Q: The target is a glutaredoxin domain-containing protein: MSAREVKVYSTPTCPWCRKVKQFFEDNGIEYKDFNVAEDSAAREEMINKCKQLAVPTICIDGEVIVGFNEAQLKEKLGL

The starting antibody Fv, numbered sequentially along each chain, is: VH: EVKLVESGGGLVKPGGSLKLSCTASGIPLETDDMSWVRQIPEKRLEWVASIELLGVTHYPDSVKGRFTISRDNVRNILYLQMSSLRSEDTALYYCARLDDDSYWGQGTLVTVSS VL: DIVMTQAAFSNPVTLGTSASISCRSTKSEPDSYSDLFFYWYLQKPGQSPQLLIYQATKRASGVPDRFSSSGSGTDFTLRISRVEAEDVGVYYCAQDDMTRYTFGGGTKLEIK

Folding the sequences together gives this model.
Amino acid sequence: MSAREVKVYSTPTCPWCRKVKQFFEDNGIEYKDFNVAEDSAAREEMINKCKQLAVPTICIDGEVIVGFNEAQLKEKLGL
Amino acid sequence: EVKLVESGGGLVKPGGSLKLSCTASGIPLETDDMSWVRQIPEKRLEWVASIELLGVTHYPDSVKGRFTISRDNVRNILYLQMSSLRSEDTALYYCARLDDDSYWGQGTLVTVSS
Amino acid sequence: DIVMTQAAFSNPVTLGTSASISCRSTKSEPDSYSDLFFYWYLQKPGQSPQLLIYQATKRASGVPDRFSSSGSGTDFTLRISRVEAEDVGVYYCAQDDMTRYTFGGGTKLEIK
């Protein structure tokens, strides 16, 4: 089953967040970007639902991935 | 204009403690990662602490368990609490943002000497 | 852990000529995006470090175009064309691996 929803919790200045977003764009992966520095609802969602405090945090169909691991993301996304 | 100004350095005996401060203006500390970097005179730069947006901290093994980075988002101050200080901790300590748009303070000198 | 290796001194250069400074990282299996977290800094005498290059090849704001960086993976070179007296200082490479930030030992630019 292909992924239906990819969420990225990020900040604009986080270098690793930019790396994750570049990876998704290079591979044609549609994603929603949530700016946790300026969006308090997104920040609360990351903390309370994903149980994460670190950016980037990636949610793919409910599975939470913290940070960037190219091989792990490719495997999860069938790339 | 972003400015980072460190303070709290000084002379301390081995085994002692010291708390460094970095006052930031022009940038809110709570929205970005911040770091402490130290430099022994005429030697390399060494990263010693970082704190992420929501409080996750990172340290190299050389200081882990002895140093604690923290911040006061209301006053916009970054801290480095140092304990169990050793002579090899003698250095100029910089407050820094280590990003594609980097900022550094002037540094505050810590001397650990018996 | 990553170690970043630089020679302590550059070959001395004449004002107006080119200099090259090399940096090698011990990261054995860089991913396709590791270059995005490679940096060059300059520390002029008596000053704090300043960013020169980010994302391996991009010049930081205000840095003249006579500074450039090339390389990939584990080997990077900073090139300074038309060296000026104000370029004197120590050049550090650095790499961010998400949980650690590592500086090279620094290369002192010598002018003769």

A: Nothing here is measured in a lab; all structures and outcomes are computed predictions.

Q: The first trial pairs heavy-chain Val56Ile in CDR-H2 with light-chain Met98Gln in CDR-L3. What happens?

A: The starting design has no reliable placement on the target, so neither original residue can be assigned contacts. The modelled interaction gets weaker, and the start remains the running best. The variant's placement is also uncertain, leaving the decline unexplained.

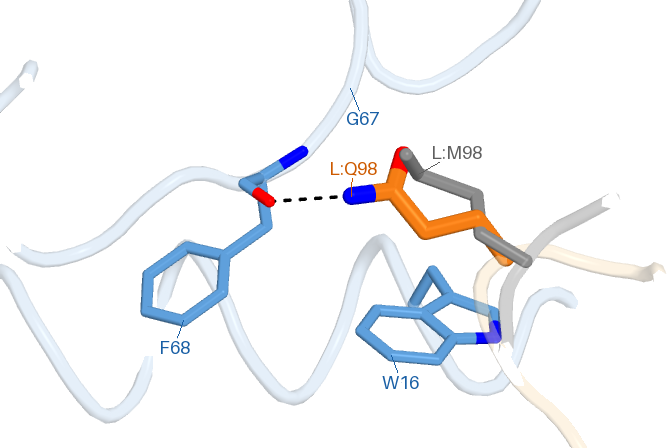
Light-chain Met98Gln is shown with target Trp16, Gly67 and Phe68, with the old side chain gray, the new one orange and target residues blue. Each close-up shows one of several predicted models, with close polar atoms joined by dashes; some don't hold up in repeat predictions, and the text doesn't count them.

Q: What if light-chain Met98Gln comes with heavy-chain Glu30Ser, which removes a negative charge from CDR-H1?

A: The predicted interaction is about as strong as before, and neither substitution is kept. There is still no dependable structure to interpret.

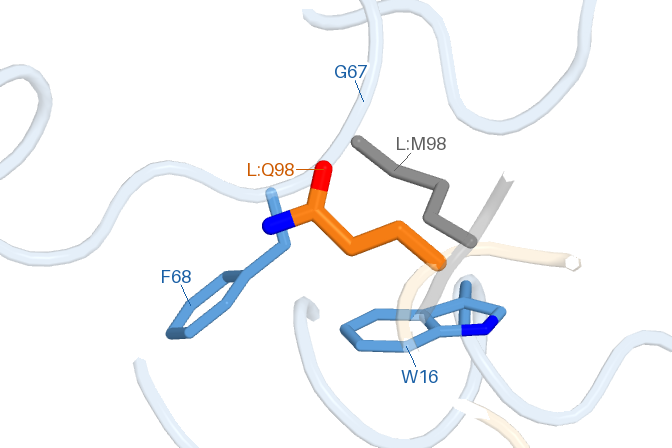
Light-chain Met98Gln appears with target Trp16, Gly67 and Phe68.

Q: How does light-chain Tyr33His, a smaller ring in CDR-L1, fare alone?

A: It leaves the modelled interaction essentially unchanged, so the running best stands. Neither ring can be located against the target with confidence.

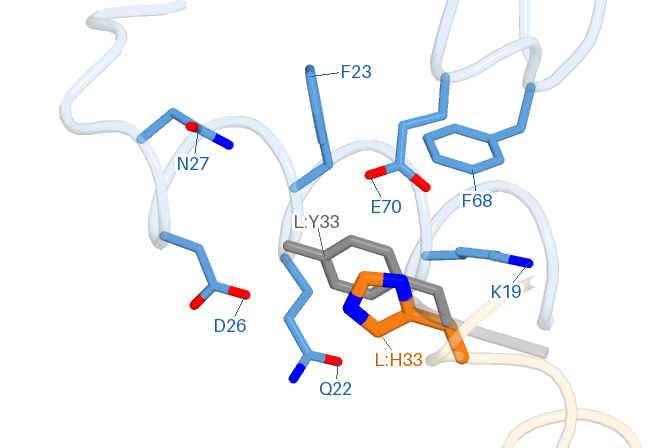
Light-chain Tyr33His is drawn with target residues including Lys19, Phe23 and Asp26.

Q: And light-chain Asp31Gly, which strips a side chain from the same loop?

A: The modelled interaction weakens, and the aspartate stays. Glycine generally makes loops more flexible, but no trustworthy contacts show whether that matters here.

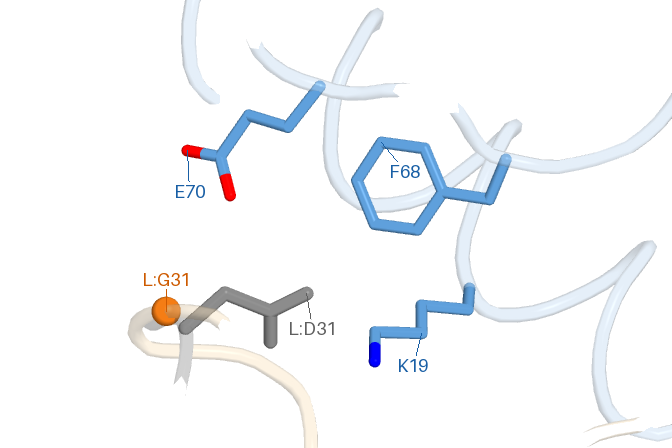
Light-chain Asp31Gly is shown with target Lys19, Phe68 and Glu70.

Q: Heavy-chain Glu52Asp in CDR-H2 and light-chain Asp31Glu change side-chain length while preserving charge. What do they do together?

A: They give a weaker predicted interaction than the running best and are dropped. The binding arrangement remains unsettled, and neither can be singled out.

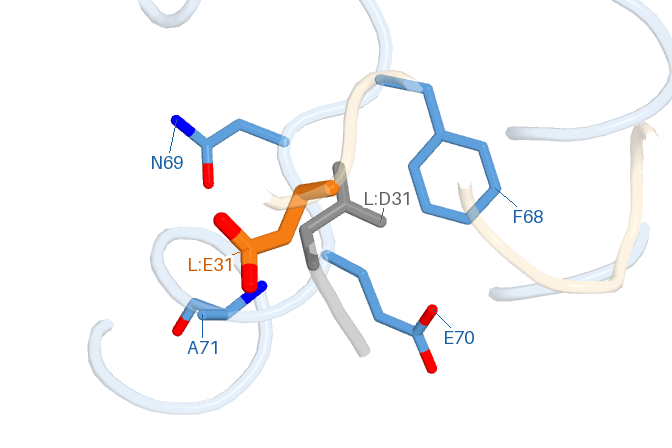
Light-chain Asp31Glu appears with target Phe68, Asn69, Glu70 and Ala71, the old binder laid onto the new pose.

Q: What about heavy-chain Asp100Ser in CDR-H3 with light-chain Ser32Lys in CDR-L1?

A: The modelled interaction comes out weaker, so neither is retained. Both shift the binder toward positive charge, though without a credible placement the cause is unknown.

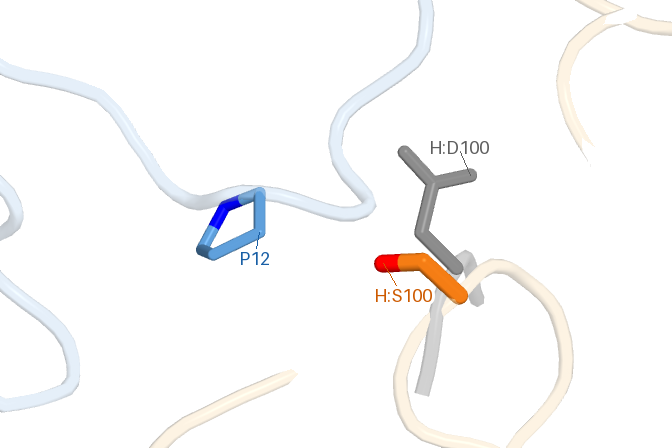
Heavy-chain Asp100Ser is shown with target Pro12, the old binder superimposed on the new pose.

Q: Suppose two CDR-L1 rings grow, through light-chain Phe37Trp and Tyr39Trp?

A: The original rings have no known partners. Predicted strength stays about level, and the start is still the running best. This variant does have interpretable contacts: light-chain Trp37 rests against target Pro15, Trp16 and Lys19, and light-chain Trp39 against target Pro15. Reaching this helix is apparently not enough for a gain.

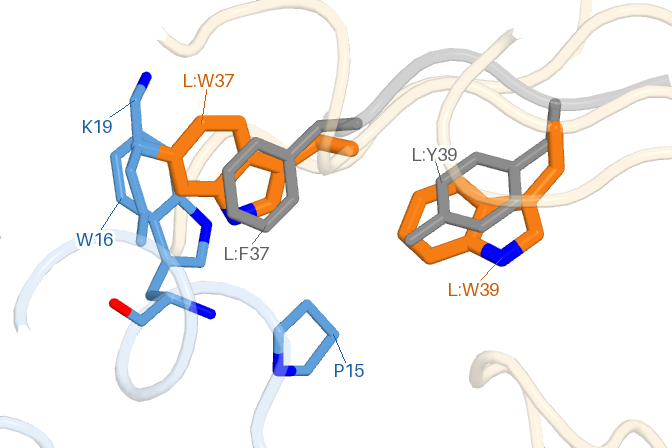
Light-chain Phe37Trp and Tyr39Trp are drawn with target Pro15, Trp16 and Lys19.

Q: What comes of heavy-chain Leu53Phe in CDR-H2 together with light-chain Phe37Thr?

A: Again the old residues have no assignable contacts. The modelled interaction gets much stronger, and both substitutions enter the new running best. Heavy-chain Phe53 lies against target Thr11, Val36 and Ala37 in loops and Arg43 in a helix. Light-chain Thr37 meets target Pro15, Trp16 and Lys19. Plausibly the phenyl ring covers more nonpolar surface than leucine, while the compact threonine lets CDR-L1 approach the target. Because they arrive together, neither can take the credit alone.

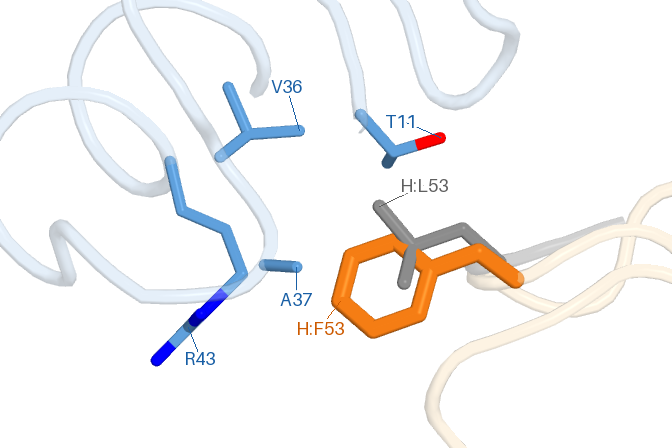
Heavy-chain Leu53Phe is shown with target Thr11, Val36, Ala37 and Arg43.

Q: On that design, what do light-chain Ser32Leu and Ser34Arg do in CDR-L1?

A: Light-chain Ser32 hydrogen-bonds to target Glu70, including through backbone, while light-chain Ser34 only grazes target Lys19. The predicted interaction weakens sharply, and the pair is discarded. The leucine merely brushes Glu70, and the arginine hardly reaches Lys19. Nearby, light-chain Asp31 loses contact with target Phe68 and the similarly charged Glu70. The missing hydrogen bonds are a likely cause, although arginine near a lysine may also be unfavorable.

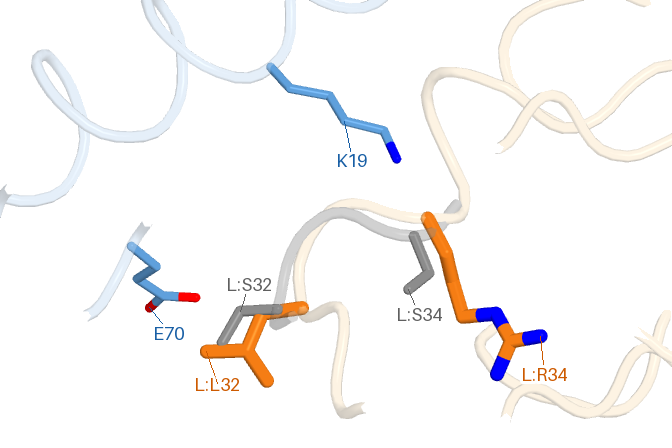
Light-chain Ser32Leu and Ser34Arg appear with target Lys19 and Glu70.

Q: How about heavy-chain Asp100Trp with light-chain Leu36Val in CDR-L1?

A: The aspartate forms a salt bridge with target Arg18, and the leucine leans on target Lys19 and Gln22. A far weaker modelled interaction results, leaving the running best in place. The tryptophan contacts target Thr13, and the valine target Arg18 and Lys19. Heavy-chain Asp99 takes over the bridge to Arg18. That replacement may be inadequate, or the shorter valine's loss of Gln22 may matter; this trial cannot separate them.

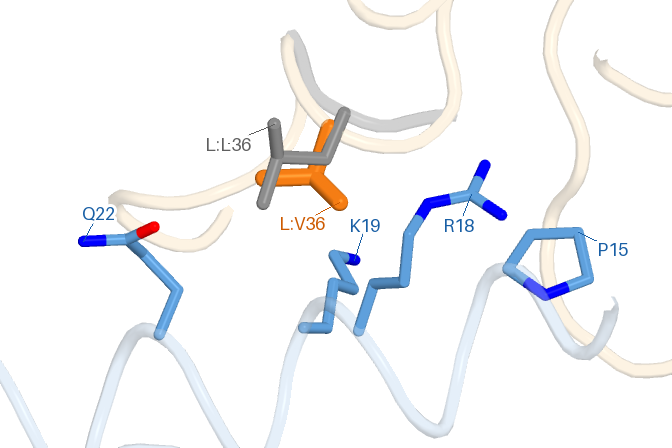
Light-chain Leu36Val is drawn with target Pro15, Arg18, Lys19 and Gln22.

Q: What does light-chain Tyr33His do on the current running best?

A: Here the tyrosine nestles among target Lys19, Gln22, Phe23, Asp26, Phe68 and Glu70, and hydrogen-bonds to Asp26. The modelled interaction gets much weaker, so tyrosine stays. Histidine keeps the hydrogen bond but loses packing against Asp26, Phe68 and Glu70, suggesting its ring is too small to span the site. The same substitution is neutral in the starting design, perhaps because that has no settled interface to disrupt.

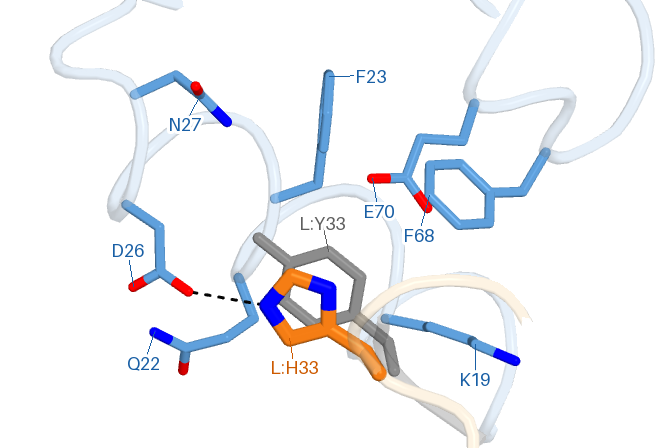
Light-chain Tyr33His is shown with target residues including Asp26, Phe68 and Glu70.

Q: And light-chain Tyr33Gln, with a flexible polar side chain?

A: With the same tyrosine contacts at stake, predicted strength falls steeply, and the substitution is rejected. Glutamine hydrogen-bonds to target Asp26 and touches Lys19, Gln22, Phe23 and Phe68, but no longer packs against Asp26 or Glu70. Light-chain Asp96 gains contact with target Trp16, without making up the difference. A hydrogen bond seems insufficient without the broad ring.

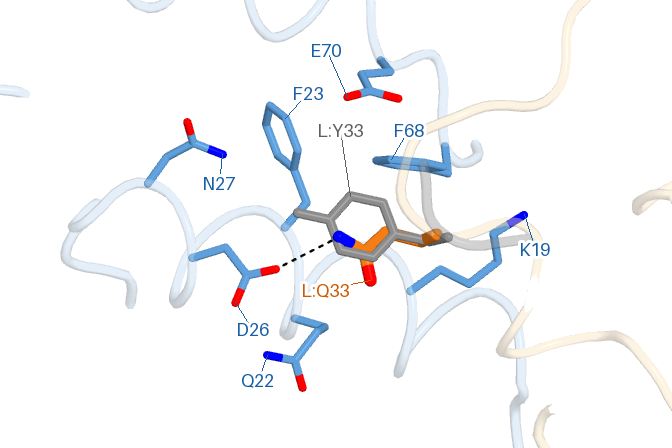
Light-chain Tyr33Gln appears with target residues including Gln22, Phe23 and Asp26.

Q: What about light-chain Tyr33Phe, which removes only the hydroxyl?

A: That group is tyrosine's likely link to target Asp26. Without it the modelled interaction is far weaker, and the running best holds. Phenylalanine keeps the other partners but loses Asp26 entirely. Taken together, the three replacements suggest that this site needs both the ring's packing and the hydrogen bond at its tip.

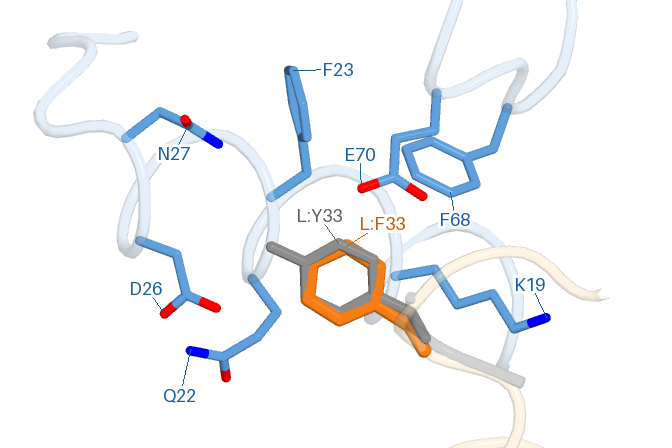
Light-chain Tyr33Phe is drawn with target residues including Phe23, Asp26 and Phe68.

Q: And if light-chain Tyr33Phe is combined with light-chain Leu36Phe?

A: The original tyrosine and leucine share target Lys19 and Gln22 as partners. Against the running best, the predicted interaction weakens greatly, and neither substitution is kept. The binder can no longer be placed reliably. Extra bulk might compound the hydroxyl's loss, but there are no contacts to confirm that.

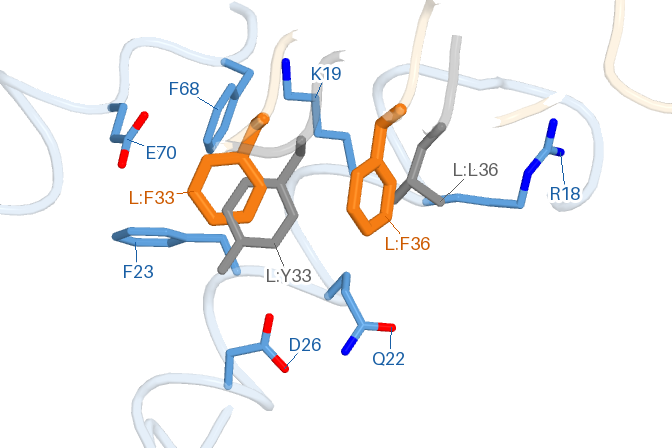
Light-chain Tyr33Phe and Leu36Phe are shown with target residues including Arg18, Lys19, Gln22 and Asp26.

Q: What follows from light-chain Thr37Tyr plus light-chain Gln55Tyr, the latter in CDR-L2?

A: The threonine sits against target Pro15, Trp16 and Lys19, while the glutamine just skims target Arg18. The modelled interaction becomes much weaker, so both originals remain. Light-chain Tyr37 loses Pro15, and light-chain Tyr55 hydrogen-bonds to Arg18. Heavy-chain Leu54 and Arg97 gain target Met46 and Thr13 respectively, and heavy-chain Asp99 forms a salt bridge with Arg18. However, light-chain Asp31 loses target Phe68, and light-chain Leu36 loses target Gln22. The larger side chains may displace CDR-L1 at a cost the new contacts cannot repay.

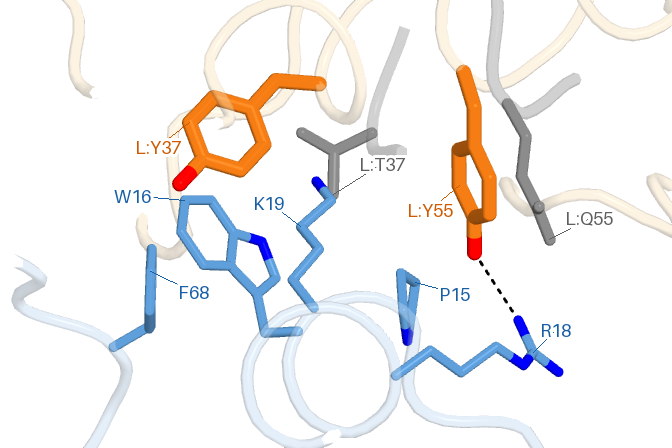
Light-chain Thr37Tyr and Gln55Tyr appear with target Pro15, Trp16, Arg18, Lys19 and Phe68.

Q: How does heavy-chain Thr31Lys in CDR-H1 fare?

A: The threonine makes only glancing contact with target Thr13. The modelled interaction gets stronger, and the substitution joins the running best. Lysine forms a salt bridge with target Glu38. Its long, positive side chain probably helps by reaching that acidic loop residue while giving up little.

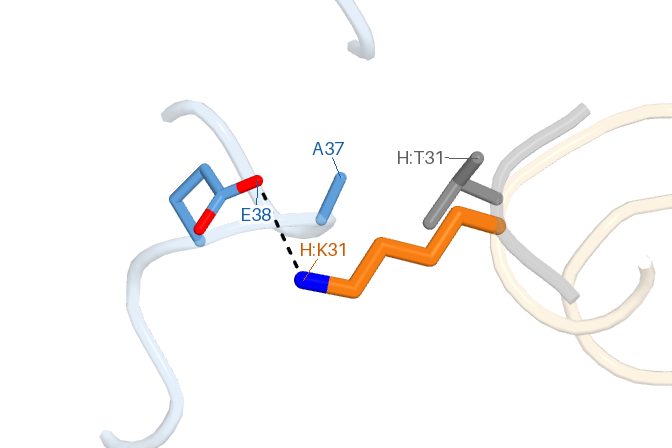
Heavy-chain Thr31Lys is shown with target Ala37 and Glu38.

Q: Which design is best overall?

A: The one carrying heavy-chain Thr31Lys and Leu53Phe with light-chain Phe37Thr. Its interface is confidently modelled, and its predicted interaction is far stronger than the start's. Its sequence is: VH: EVKLVESGGGLVKPGGSLKLSCTASGIPLEKDDMSWVRQIPEKRLEWVASIEFLGVTHYPDSVKGRFTISRDNVRNILYLQMSSLRSEDTALYYCARLDDDSYWGQGTLVTVSS VL: DIVMTQAAFSNPVTLGTSASISCRSTKSEPDSYSDLTFYWYLQKPGQSPQLLIYQATKRASGVPDRFSSSGSGTDFTLRISRVEAEDVGVYYCAQDDMTRYTFGGGTKLEIK

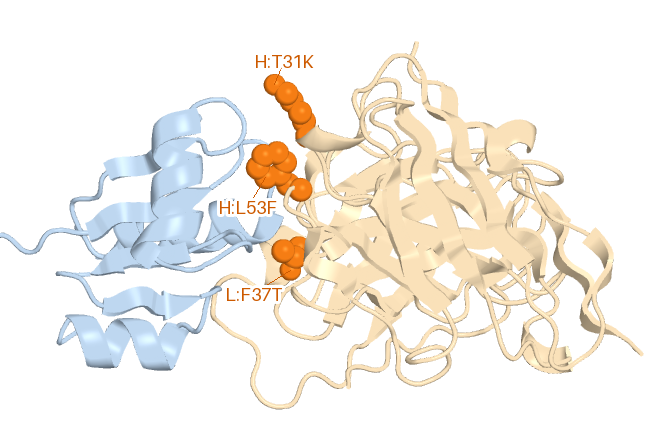
The whole final complex shows the target in pale blue and the binder in pale orange, with side chains that differ from the start as orange spheres.

Q: What does this target want from a binder?

A: The predictions favor a close fit from CDR-L1. Light-chain Tyr33 has the clearest support, with its ring packed among target Lys19, Phe23 and Phe68 and a hydrogen bond to Asp26. Paired substitutions suggest, less directly, a small hydrogen-bonding serine at light-chain 32 for target Glu70, leucine at light-chain 36, and a compact threonine at light-chain 37 beside target Pro15 and Trp16.

On the heavy chain, they favor complementary charges: Lys31 for target Glu38 and, less certainly, Asp100 for target Arg18. An aromatic heavy-chain Phe53 appears to suit target Val36, Ala37 and Arg43, though its benefit is seen only alongside light-chain Thr37.

The predictions argue against shrinking light-chain Tyr33, removing its hydroxyl, or crowding the neighboring loop positions with bulky side chains, even when new contacts appear elsewhere.